# Side-chain recognition between a minibinder and an Aha1-like domain

The target was the Activator of Hsp90 ATPase homologue 1/2-like C-terminal domain-containing protein.

Target sequence: MTKLIVEDRIDRPVSEVFQAIVTPEGLSSFFTAEASAAMAPGKTVTWRFGHVDATFEVEIGEIETDRLISWTWHGRRVAIGLADVEGATRLTITEQPMAAGTEGAAEAVGQTQGWTYFVCALRAYLLHGMRHFGLSDAIRATVVA

Starting binder sequence: MRKKIDYSKLTDEEVEAIIKVLQRYMTDYNYAKLLGDDKEADELRSFMVDEFHEIVPNYSKEDLKEIFFN

The predicted pose of the binder on its target:
């Protein structure tokens, strides 16, 4: 079963990328409509997504400043790894493998597509100050799965 | 009604191949669309559709455009 991996390079320091994801102010600029609190290990936070008018409780896992962000949603663990590469950030998103079979295959394809949109939105926010553009079916796929 | 791939008729290897095409090209496509670089976006979409069609030749390129880019 293919592990869901999406990678991107963002020409910003790891500390900036980390803060954009873990804080309510950052995350709600490109991904959520609202986030109830900053991500902290073992904390449960609430994310609201205006496009699909949905709210989820998200269980925050391990957080390592500037290196690792993780949470569980939909019964699957998500991890975002950050690495400094000459002052820029290499970002890697993994999600726990889907169940085998037809339904799991469809979910894996959908989640992969959604994560490509997540990194695109994050990059646009950090590099160009763009907020919440194109929160479309791709974001919906990532959230609803 | 959007067309969908019938994953019950694909092998794990075919599904994995689809995922690898997405991992390789879709972020750059999304970014080109965001920046209004229509030439780059169209080129990337064409590459991806050709790759998808190689994996699932029973779906037309027109259907694959609707499935992955609509």

All structures and binding effects described here were predicted by computation, not measured.

## The binder's flanks and first helix

One would expect the Tyr7Met mutant to bind more weakly than the starting binder. In the binder's opening loop, Tyr7 lay against target Thr102, Ala105, Ala106 and Val109. Methionine reached the same residues, so the contacts did not explain the decline, though a rigid ring may cover these small side chains better than a flexible chain.

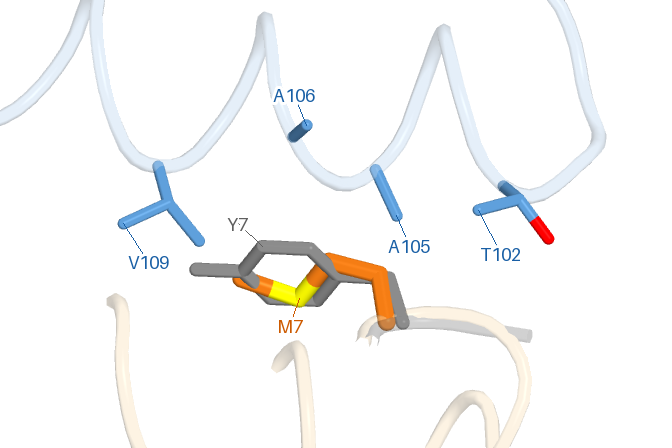
Tyr7Met beside target Thr102, Ala105, Ala106 and Val109, with the old side chain gray, the new one orange and target residues blue. In every panel, a dashed line is a polar contact in that particular model; the text counts only contacts that most of the models share.

The combination Ile19Lys+Thr27Leu+Asn30His+Leu35Ile was predicted to be strongly destabilizing for binding. Along the binder's first helix, Ile19 had met target Thr2, Ala108, Val109 and Thr112, and Thr27 had touched target Val119. Binder Asn30 had hydrogen-bonded to target Thr116, while Leu35 only grazed the surface. The mutant could not be placed reliably on the target, and no single swap could be blamed.

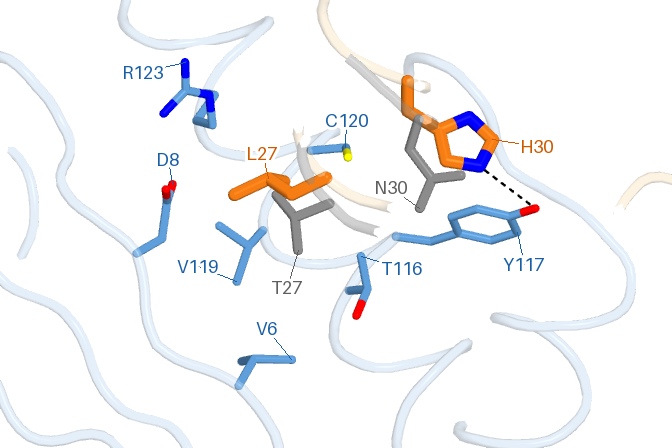
Thr27Leu and Asn30His near target Thr116, Tyr117, Val119 and Cys120.

The swaps Tyr7Gln+Met26His+Tyr31Phe+Leu34Val brought a steep decline in predicted binding. Binder Met26 had rested on target Gln113 and Thr116, and Leu34 on target Ala124, Met130 and Phe133. Binder Tyr31 had lain against target Cys120, Arg123, Ala124 and His128, making a hydrogen bond to the histidine that a phenylalanine side chain cannot. With no dependable model of the complex, the effects could not be separated.

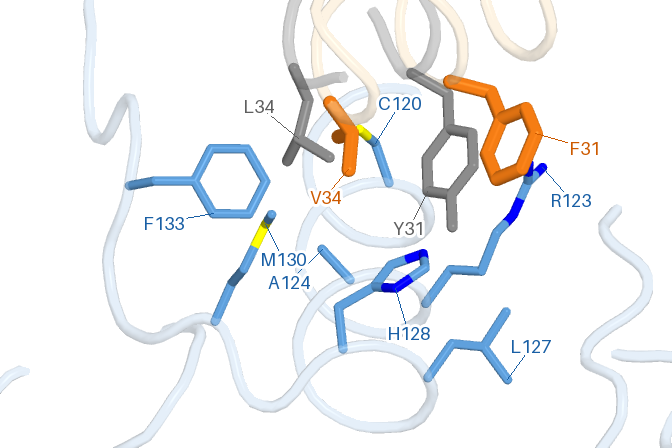
Tyr31Phe and Leu34Val, laid onto the earlier design's pose, near target Ala124, His128, Met130 and Phe133.

The sequence containing Phe68Tyr was modelled as binding more loosely. This residue in the binder's third helix hydrogen-bonded to target Gln113 through its backbone, and tyrosine kept that bond. The added hydroxyl gained no contact, while binder Tyr7 lost touch with target Thr102, perhaps through a small shift in seating.

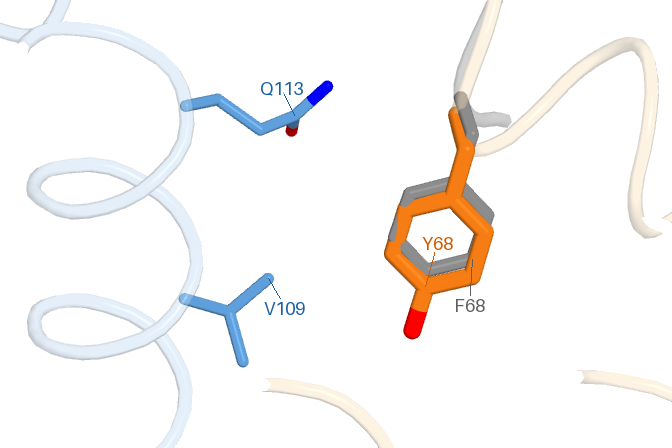
Phe68Tyr beside target Val109 and Gln113.

## The target's long helix and neighbouring strand

With Asn30Leu, the binder was expected to bind more tightly, and this mutant became the running best. Asparagine had hydrogen-bonded to target Thr116 and touched Tyr117 and Cys120. Leucine gave up the bond and nestled against all of these residues, while binder Ile19 slipped from target Thr2. A threonine methyl, an aromatic ring and a cysteine make a fairly nonpolar surface. Covering it with leucine was probably worth more than a hydrogen bond from an amide that must first shed water.

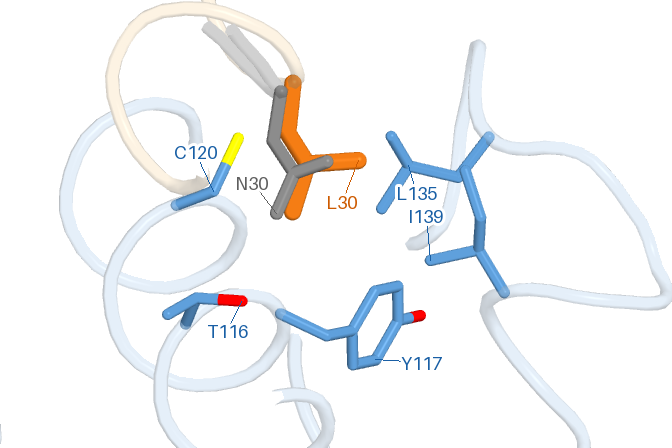
Asn30Leu among target Thr116, Tyr117, Cys120, Leu135 and Ile139.

One would expect Ile18His+Ile19Val+Leu22Asn+Met26Ser to bind far more weakly than the running best. The original residues formed a nonpolar stripe on the first helix, covering target Ala108, Val109, Thr112, Gln113 and Thr116. No convincing bound arrangement emerged after the swaps, plausibly because much of that stripe had become polar or shorter.

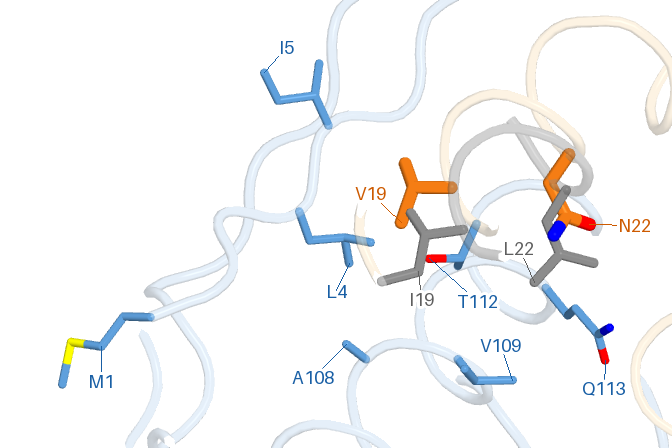
Ile19Val and Leu22Asn near target Ala108, Val109, Thr112 and Gln113.

The computed verdict on Ile19Lys+Gln23Ala+Lys33Glu+Glu43Ala was stabilizing for binding, and these swaps joined Asn30Leu in the running best. Binder Lys19 kept isoleucine's contacts with target Ala108 and Val109 and lost Thr112, but reached target Leu4 and hydrogen-bonded to the backbone of target Thr2. Lysine can suit such a site because its hydrocarbon stem covers nonpolar surface while its amine finds a carbonyl.

Binder Ala23 gave up glutamine's hydrogen bond to the backbone of target Ile5 and only brushed the surface, and binder Leu22 lost target Thr112. Positions 33 and 43, in the binder's first and second helices, made no lasting contact before or after. No swap could be credited alone, and Ile19Lys had earlier appeared in a mutant that fared badly.

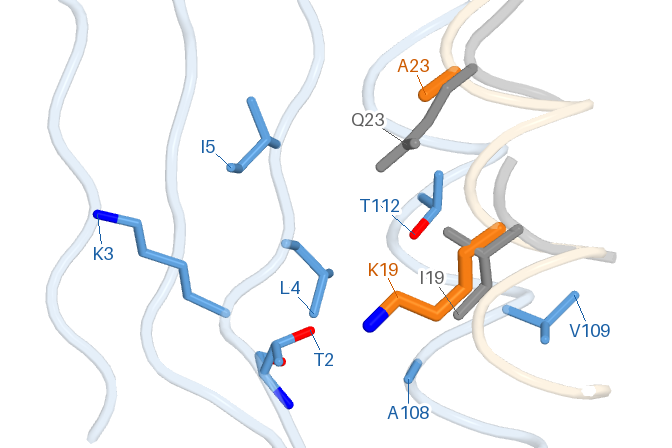
Ile19Lys and Gln23Ala near target Thr2, Leu4, Ile5, Ala108 and Val109.

The swaps Asp12Phe+Thr27Gln+Tyr31Lys+Leu34Ile caused a large decline in predicted binding. Binder Asp12 had had no steady partner, but Thr27 had touched target Val119 and Cys120, and Leu34 target Met130 and Phe133. The mutant had no trustworthy placement. Trading the binder's Tyr31 ring for a positive charge near target Arg123 may have contributed, although that swap was not isolated.

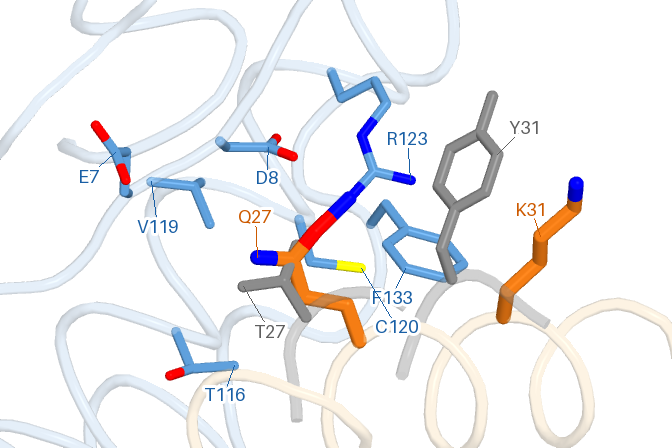
Thr27Gln and Tyr31Lys near target Asp8, Val119, Cys120 and Arg123.

The sequence containing Arg24Glu was predicted to bind more loosely. Neither side chain at this first-helix position held a steady contact with the target, so contacts offered no explanation. The reversed charge might have been repelled at a distance by target Glu7 and Asp8.

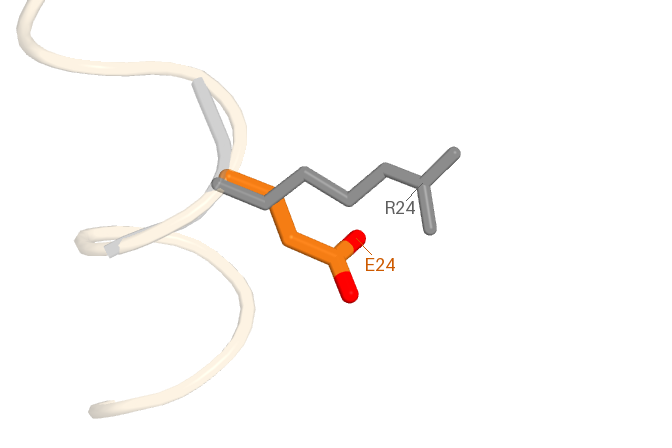
Arg24Glu, with no target residue close enough to be drawn.

With Leu22Ile, the binder was expected to bind about as tightly, and the running best kept leucine. Midway along the first helix, leucine touched target Gln113, and isoleucine reached target Thr112 as well. The position seemed to accept either aliphatic shape, and the added contact brought no evident benefit.

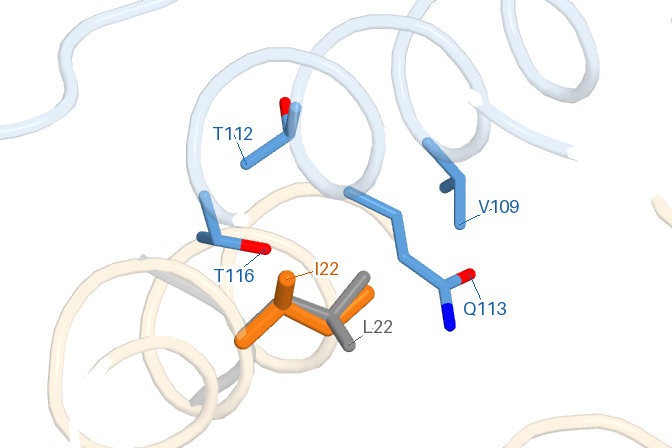
Leu22Ile beside target Val109, Thr112, Gln113 and Thr116.

One would expect the Thr27Ile mutant to bind more weakly than the running best. Isoleucine retained threonine's contacts with target Val119 and Cys120 and added target Asp8 and Thr116. Wider contact need not be better contact: a larger, purely nonpolar group beside the aspartate may have displaced water from its charge without offering a partner in return.

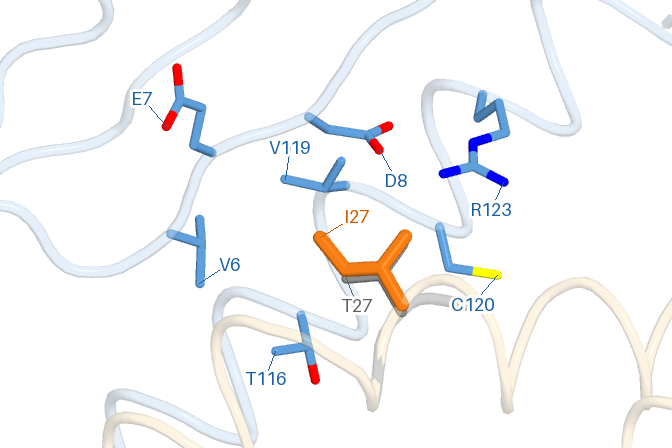
Thr27Ile near target Asp8, Thr116, Val119 and Cys120.

The swap Lys19Leu was computed to be destabilizing for binding. Leucine still met target Ala108 and Val109, but lost target Leu4 and the hydrogen bond to the backbone of target Thr2. Binder Glu16 also lost its hydrogen bond to that threonine, and binder Ile18 and Met26 parted from target Val109 and Gln113, respectively. This single swap suggested that lysine's reach and polar tip mattered in the running best.

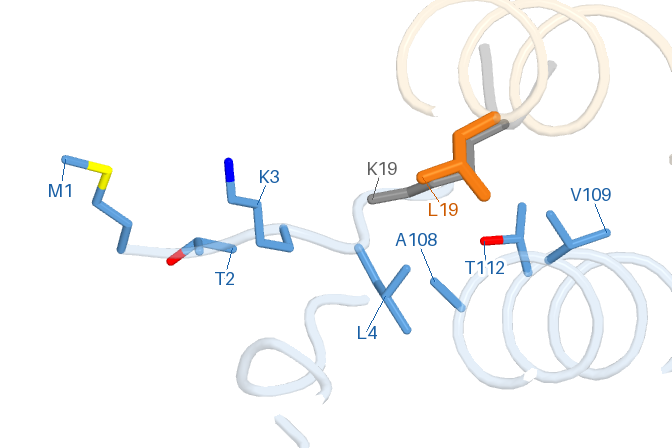
Lys19Leu near target Thr2, Leu4, Ala108 and Val109.

## From the middle of the target helix to the following loop

The swap Leu34Phe led to a decline in modelled binding. Near the end of the binder's first helix, leucine sat against target loop residues Met130 and Phe133. Phenylalanine kept these and added target Ala124 and His128, but binder Leu35 lost its own contact with that histidine. The ring may have crowded a site that leucine already filled.

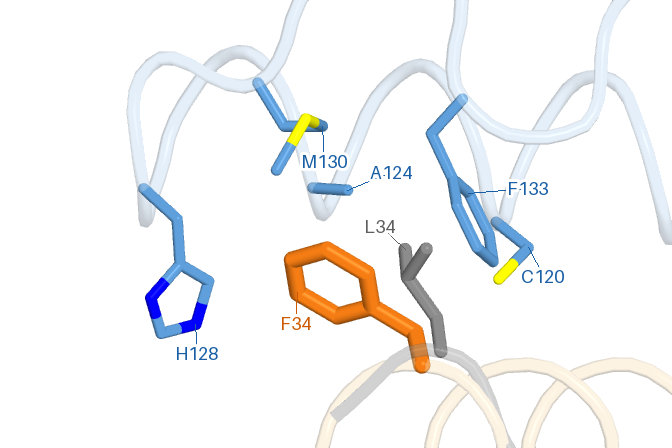
Leu34Phe among target Ala124, His128, Met130 and Phe133.

The sequence containing Glu16Asp+Ile18Tyr+Leu30His+Tyr31Lys was predicted to bind far more loosely. These first-helix swaps changed the residues that had hydrogen-bonded to target Thr2 and His128, along with those covering target Val109 and the patch around Tyr117. No reliable complex was obtained, so the damage could not be apportioned.

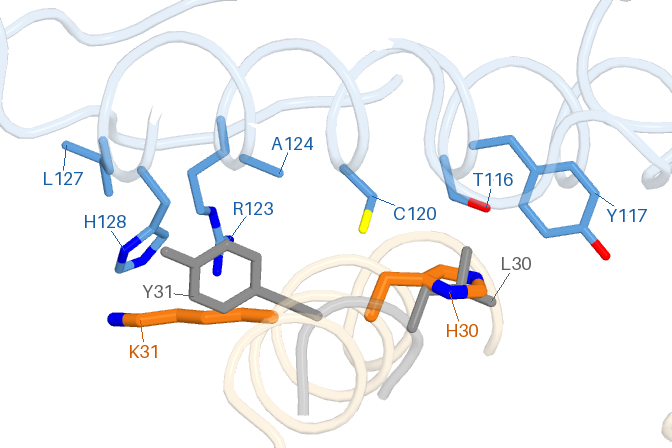
Leu30His and Tyr31Lys, laid onto the earlier design's pose, near target Tyr117, Cys120, Arg123 and His128.

With Met26Arg, the binder was expected to bind much less tightly. Methionine had lain against target Gln113 and Thr116 in the middle of the interface, and this swap alone left the binder without a well-defined position on the target. A likely reason was the cost of burying a bulky charged group against neutral residues.

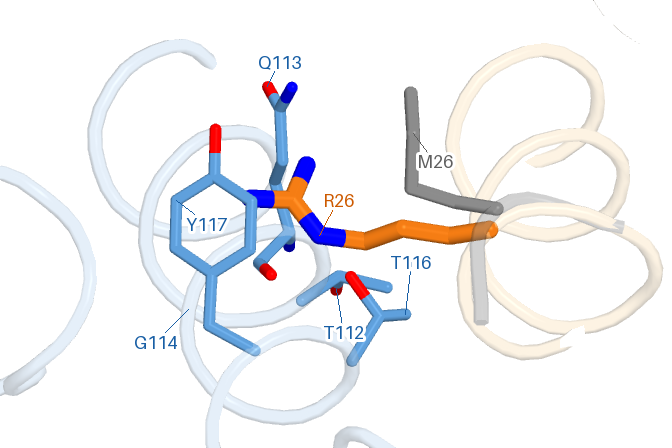
Met26Arg, laid onto the earlier design's pose, near target Thr112, Gln113, Thr116 and Tyr117.

One would expect the Leu34Tyr mutant to bind far more weakly than the running best. Tyrosine kept target Met130 and Phe133 and added Ala124, so the contacts alone did not explain the loss. It may have shared phenylalanine's problem of bulk, with the further cost of a hydroxyl in nonpolar surroundings.

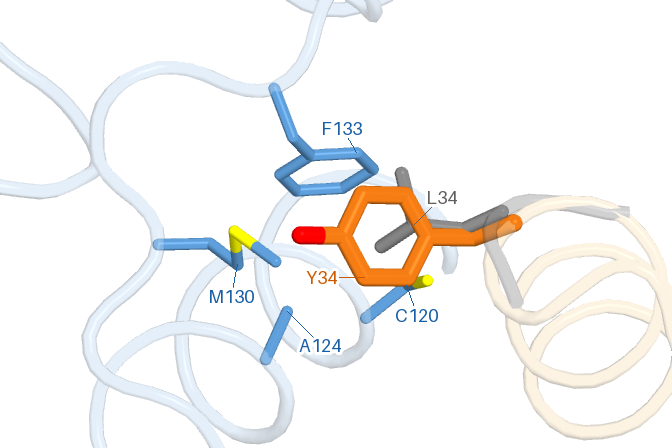
Leu34Tyr among target Cys120, Ala124, Met130 and Phe133.

## The interface as a whole

The best design overall carried Ile19Lys+Gln23Ala+Asn30Leu+Lys33Glu+Glu43Ala. It was predicted to bind better than the starting binder, with a confidently modelled interface.

Final binder sequence: MRKKIDYSKLTDEEVEAIKKVLARYMTDYLYAELLGDDKEADALRSFMVDEFHEIVPNYSKEDLKEIFFN

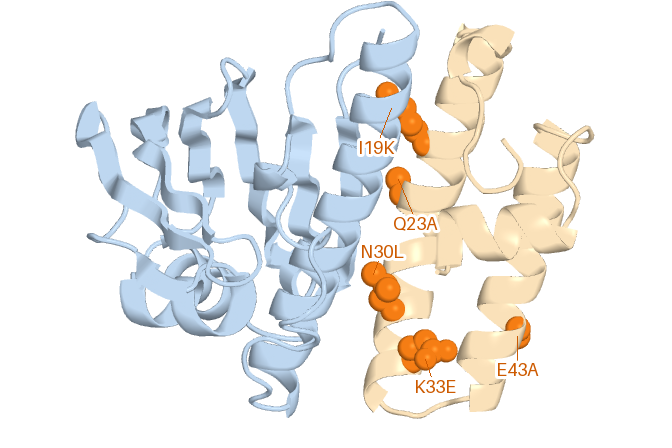
The final complex, with the target pale blue, the binder pale orange and side chains that differ from the start as orange spheres.

The predictions favored a binder helix presenting a largely nonpolar face to the target's long helix. That meant Ile18 over target Val109, leucine or isoleucine at binder position 22, methionine at 26, and leucine rather than asparagine at 30, against target Thr116, Tyr117 and Cys120.

Around this core, they favored binder Lys19 reaching the backbone of target Thr2, along with tyrosine at binder position 7, threonine at 27, leucine at 34 and phenylalanine at 68. The best design also paired binder Glu16 with target Thr2, binder Tyr31 with target His128, and binder Asp28 with target Arg123 in a salt bridge, though none of these was tested alone.

On the binder, the predictions disfavored arginine at 26, aromatic rings at 34, glutamate at 24 and several simultaneous polar swaps in the core. Side chains that merely touched more of the target, as at 22, 27 and 34, brought no predicted gain.